The target was a DUF550 domain-containing protein from Marinobacter sp.

Target sequence: MKKQSDMDNALNNFQQRCFEWSVETFGIRGPTGPLQHLKSECEEAIENPEDITEFADMFLLLQDAAARAGHKMSSVYNAAIDKHTVNTKRDWPPAGETNDQGFTEHKK

Starting minibinder: METAVEILQRLLADYERDHPERFRKILRVDITPDGRVFVTAPGAPEPEEVTPRQLAMMLNRYFGVIDEDELERRLDEAQ

Every structure and binding effect described here was computed, and none was measured.

With F23L and R53Y introduced together into the starting binder, predicted affinity for the target increased. On binder helix 3, R53 had only grazed the target's A69, G70 and H71, whereas Y53 lay against G70 and hydrogen-bonded to its backbone. Glycine leaves its backbone exposed, which may suit a flat ring with a hydroxyl group. Binder position 23, on helix 2, made no lasting contact with either side chain, but the two replacements were never separated, so neither could claim the gain. Both were carried into the running best.

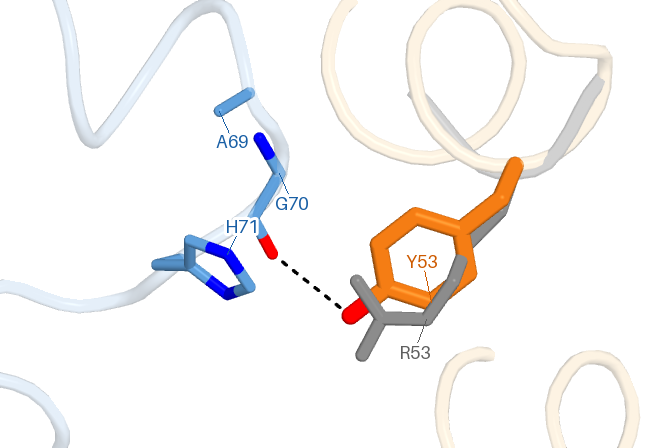
R53Y beside target A69, G70 and H71, with the old side chain in gray, the new one in orange and target residues in blue. In every panel, a dashed line is a polar contact in that particular model; the discussion ignores those that don't recur across predictions.

Relative to the running best, I26N made for a poorer predicted binder. The isoleucine on helix 2 had touched the target's V23 and I28, with a backbone-to-backbone hydrogen bond to I28. Asparagine kept its links to I28 but lost V23, and the binder's V39 also parted from I28. A polar amide was probably a poor match for this greasy patch.

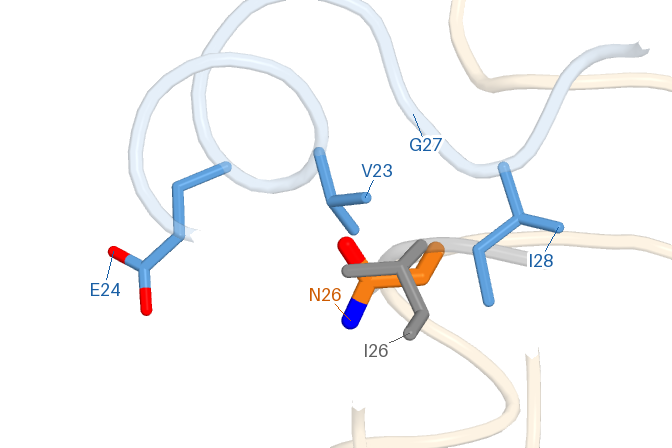
I26N with target residues V23, E24, G27 and I28.

The E68W mutant was set against the running best, and its computed binding was far inferior. E68, on binder helix 4, had rested against the target's K72, while the tryptophan could not be placed with confidence. Trading a negative charge beside a lysine for a bulky ring may have been costly, though the uncertain structure left the cause open.

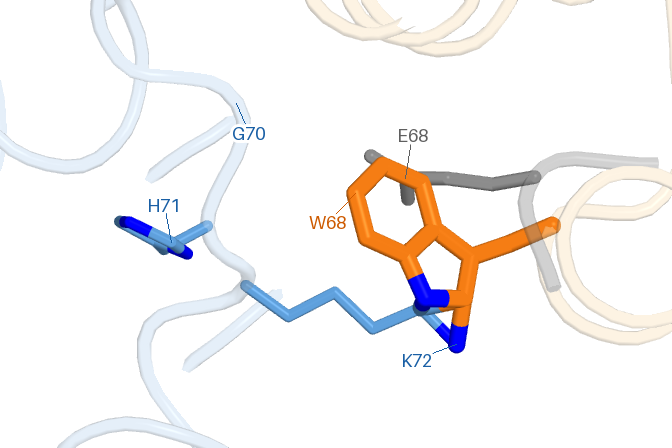
E68W near the target's G70, H71 and K72.

When Y15L was introduced, predicted affinity rose. Neither tyrosine nor leucine at this helix 1 position held a steady contact with the target, although the binder's Y62 gained one with target E20. The effect may have been indirect, perhaps through how the binder's helices settled together. The running best now carried Y15L, F23L and R53Y.

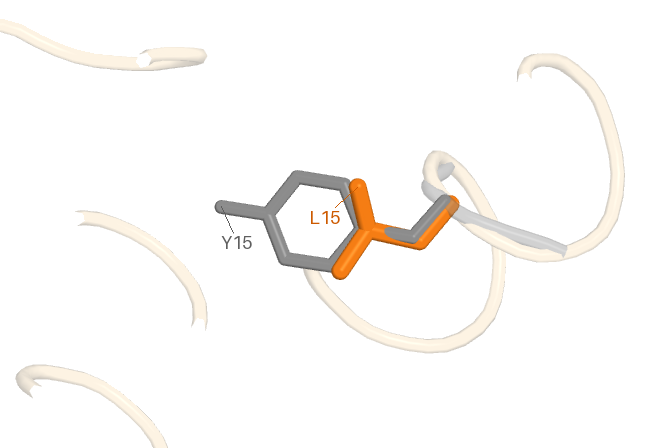
Y15L on the binder, with no target residue close enough to be drawn.

Compared with that design, Q54E and L59Y together gave a much poorer modelled binder. Both positions lay on helix 3, where Q54 had touched the target's A69 and L59 its I28. Neither new side chain had a reliable placement, so the contacts could not show whether the added charge, the larger ring or both were responsible. The pair was dropped.

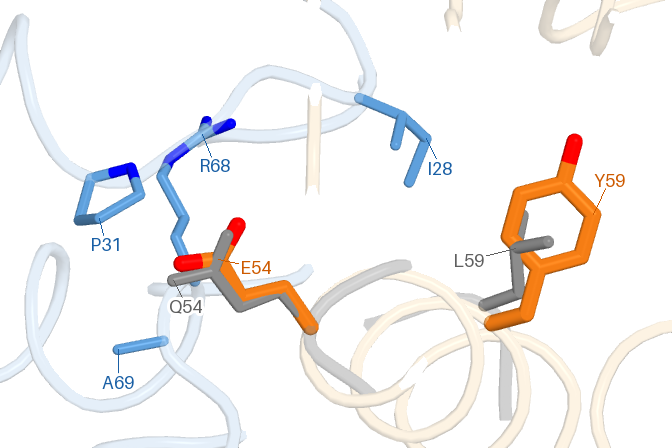
Q54E and L59Y with target residues I28, P31, R68 and A69.

The L59F mutant, weighed against the running best, was far inferior in predicted binding. Phenylalanine still touched the target's I28, as leucine had, but the backbone hydrogen bond between binder I26 and target I28 disappeared. The ring may have been too bulky to let the two backbones meet. That reading would also fit the earlier mutant with tyrosine at this position.

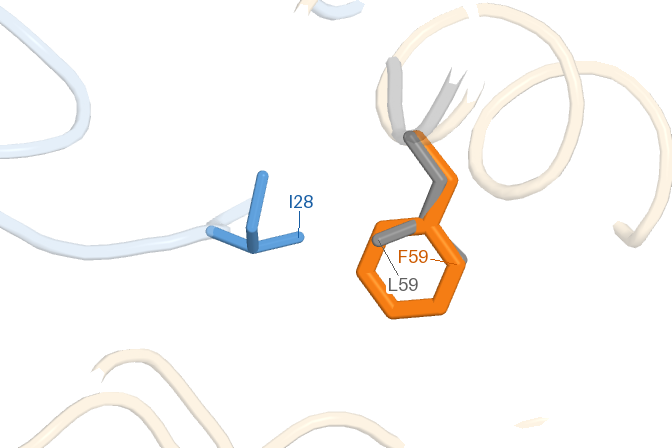
L59F next to the target's I28.

With R73K, expected affinity stayed about where it was. This helix 4 replacement preserved the positive charge, and neither side chain engaged the target consistently. Elsewhere, the binder's R61 lost a hydrogen bond to the backbone of target H71, apparently at little cost. The running best kept R73.

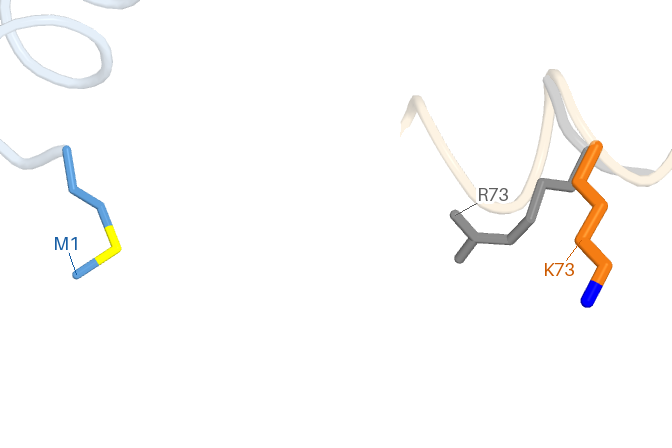
R73K shown with the target's M1.

Relative to the running best, the combination of Q54V and R61E produced a far weaker predicted binder. Valine kept glutamine's contact with target A69. Further along helix 3, R61 had hydrogen-bonded to the target's Q15, Q16 and H71 backbone while lying against Q16, F19, A67 and K72. Glutamate retained only the packing with Q16 and F19.

The binder's M57 also left target G70, and its D69 lost a salt bridge to target K72, although its E48 gained a hydrogen bond to target T32. Shortening residue 61 and reversing its charge was a plausible cause, but a share for Q54V could not be excluded.

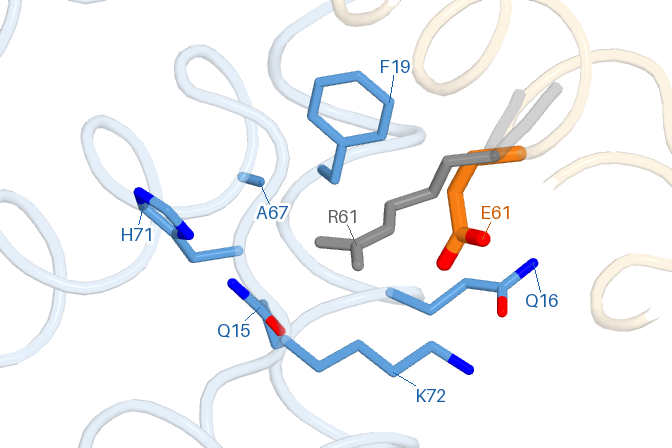
R61E among target residues Q15, Q16, F19, A67, H71 and K72.

Set beside the running best, the E48T mutant showed inferior computed binding. From a binder loop, E48 had formed a salt bridge with the target's R29, touched G30 and hydrogen-bonded to the G30 backbone. Threonine, shorter and uncharged, held none of these, probably for lack of reach. A contact gained between binder A41 and target G27 did not appear to compensate.

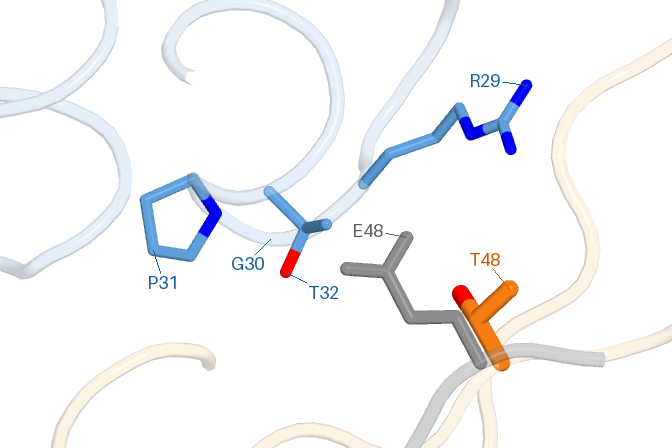
E48T alongside the target's R29, G30, P31 and T32.

When R61I was made, predicted affinity fell. Isoleucine still met the target's F19, A67 and K72, but it gave up the packing with Q16 and all of arginine's hydrogen bonds. Contacts also shifted elsewhere: the binder's A41, Q54 and Y62 gained interactions, while its E48 and M58 lost links to target R29 and its L59 left target I28. Hydrophobic contact alone seemed unable to replace a long side chain with a hydrogen-bond-donating tip, and R61 stayed.

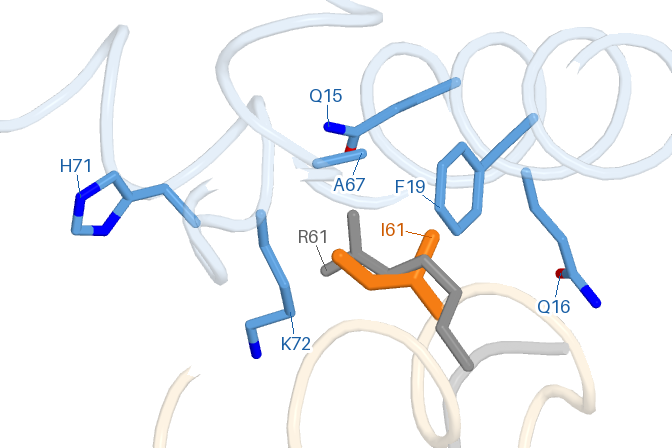
R61I with the target's Q15, Q16, F19, A67, H71 and K72.

Against the running best, Q54M gave a roughly equivalent binder in the predictions. Methionine preserved glutamine's contact with target A69 and also reached P31. The extra contact brought no clear benefit, suggesting that this helix 3 position could accept either a polar or a nonpolar side chain of similar length. The replacement was not carried forward.

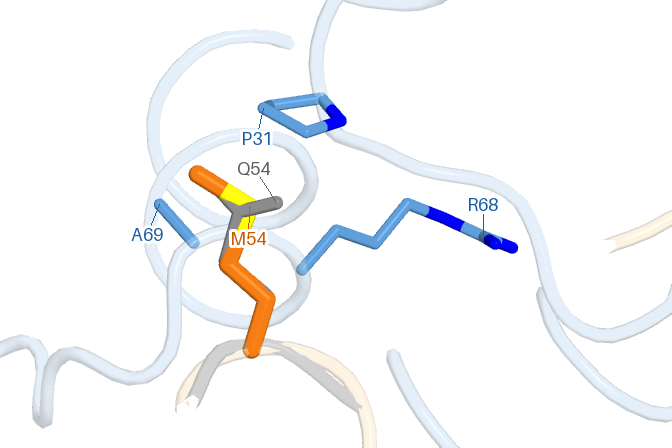
Q54M near target residues P31, R68 and A69.

The L27V mutant was compared with the running best, and its predicted binding was superior. Both leucine and valine at this binder loop position leaned on the target's I28. With valine, binder A41 picked up a contact with target G27, while binder E48 lost its salt bridge to target R29. A smaller side chain may have let the loop sit more comfortably, but the contacts did not clearly explain the gain. L27V joined the running best.

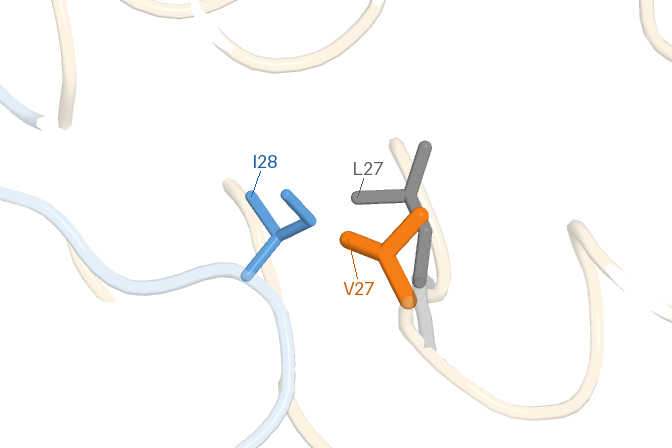
L27V beside the target's I28.

With I26S added to that design, modelled affinity decreased. Serine maintained the backbone hydrogen bond to target I28 but lost isoleucine's packing against both V23 and I28, and the binder's L59 also slipped away from I28. As with asparagine, the backbone bond seemed insufficient without a nonpolar side chain to cover the patch beside it.

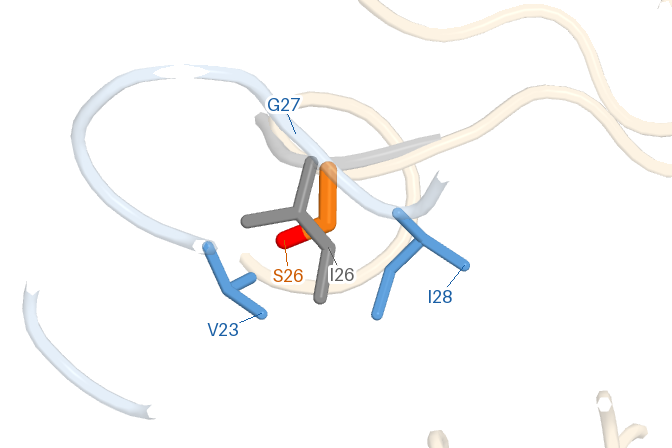
I26S with target residues V23, G27 and I28.

Relative to the running best, I26V left the binder about equal in predicted strength. Valine reproduced isoleucine's contacts with the target's V23 and I28, including the backbone hydrogen bond. Both side chains are hydrophobic and branch close to the backbone, so isoleucine's extra carbon appeared dispensable. With no gain on offer, I26 remained.

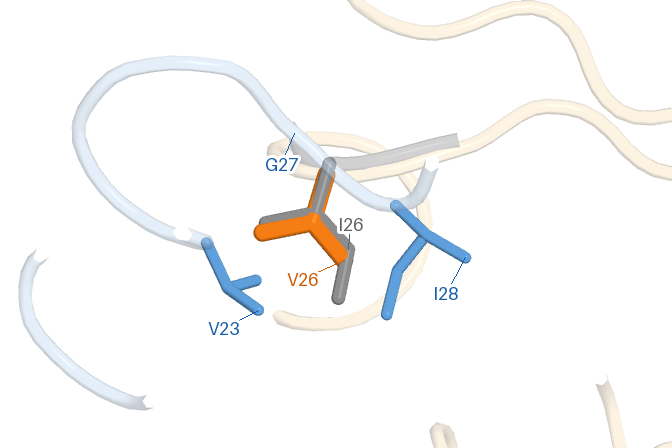
I26V near the target's V23, G27 and I28.

The I26M mutant, judged against the running best, was inferior in computed binding. Methionine kept the backbone bond and the contact with target V23, but its side chain met target E24 in place of I28. Being hydrophobic was apparently not enough. Across the replacements at this position, predicted binding held up only when the side chain touched both V23 and I28.

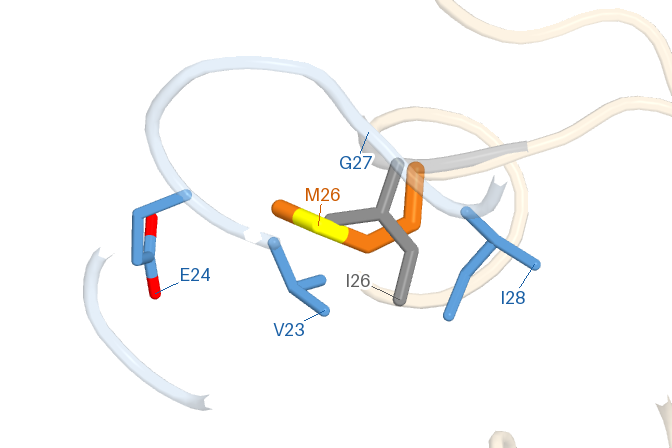
I26M among target residues V23, E24, G27 and I28.

When M57S was introduced, expected affinity hardly moved. The methionine on helix 3 had rested on the target's G70, which serine only brushed, and the binder's R61 lost its hydrogen bond to target Q15. Neither interaction seemed essential in this setting, but the replacement offered no advantage and was not kept.

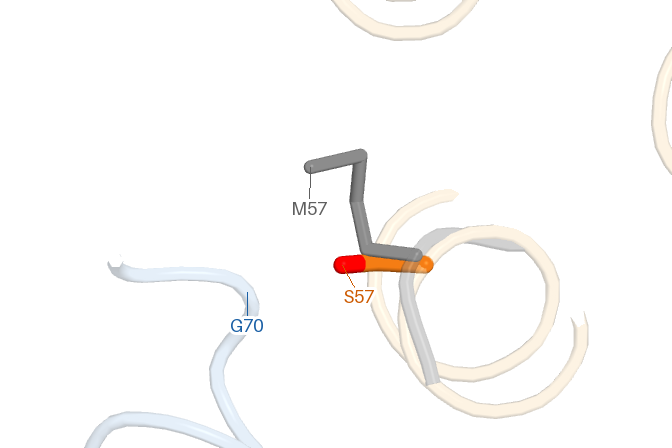
M57S next to the target's G70.

The best design overall carried Y15L, F23L, L27V and R53Y. Its predicted binding was far better than that of the starting minibinder, and its interface was modelled with confidence.

Final sequence: METAVEILQRLLADLERDHPERLRKIVRVDITPDGRVFVTAPGAPEPEEVTPYQLAMMLNRYFGVIDEDELERRLDEAQ

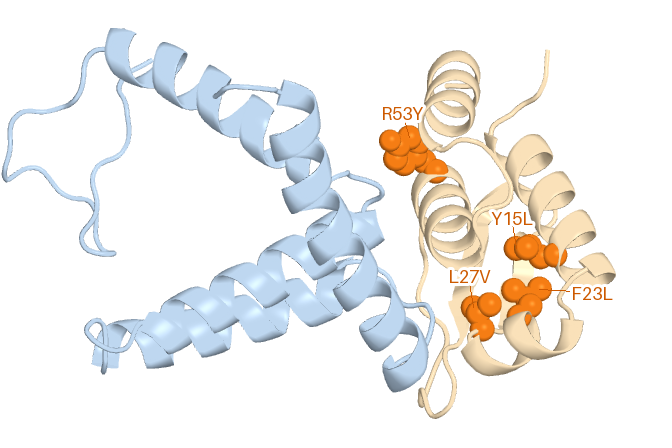
The whole final complex, with the target in pale blue, the binder in pale orange and the side chains that differ from the start as orange spheres.

Taken together, the predictions favored a binder that surrounded the target's I28 with modestly sized aliphatic side chains, supplied here by I26, V27, V39, M58 and L59. Binder position 26 did best with isoleucine or valine, touching target V23 and I28 while bonding to the I28 backbone. Position 27 preferred valine to leucine, and position 59 preferred leucine to an aromatic ring.

Around that core, the favored binder kept arginine at 61 against the target's Q15, Q16, F19 and A67, with its Y62 lying across target E20, V23 and E24. It kept glutamate at 48 to reach the target's G30 backbone, though the salt bridge to R29 appeared expendable, and the acidic E68 and D69 beside target K72. Tyrosine at 53, over target G70, was favored jointly with leucine at 23, and leucine at 15 helped from outside the interface. Methionine at 54, serine at 57 and lysine at 73 made little difference. The replacements to avoid, according to the predictions, were polar residues or methionine at 26, a ring at 59, threonine at 48, tryptophan at 68 and the loss of arginine at 61.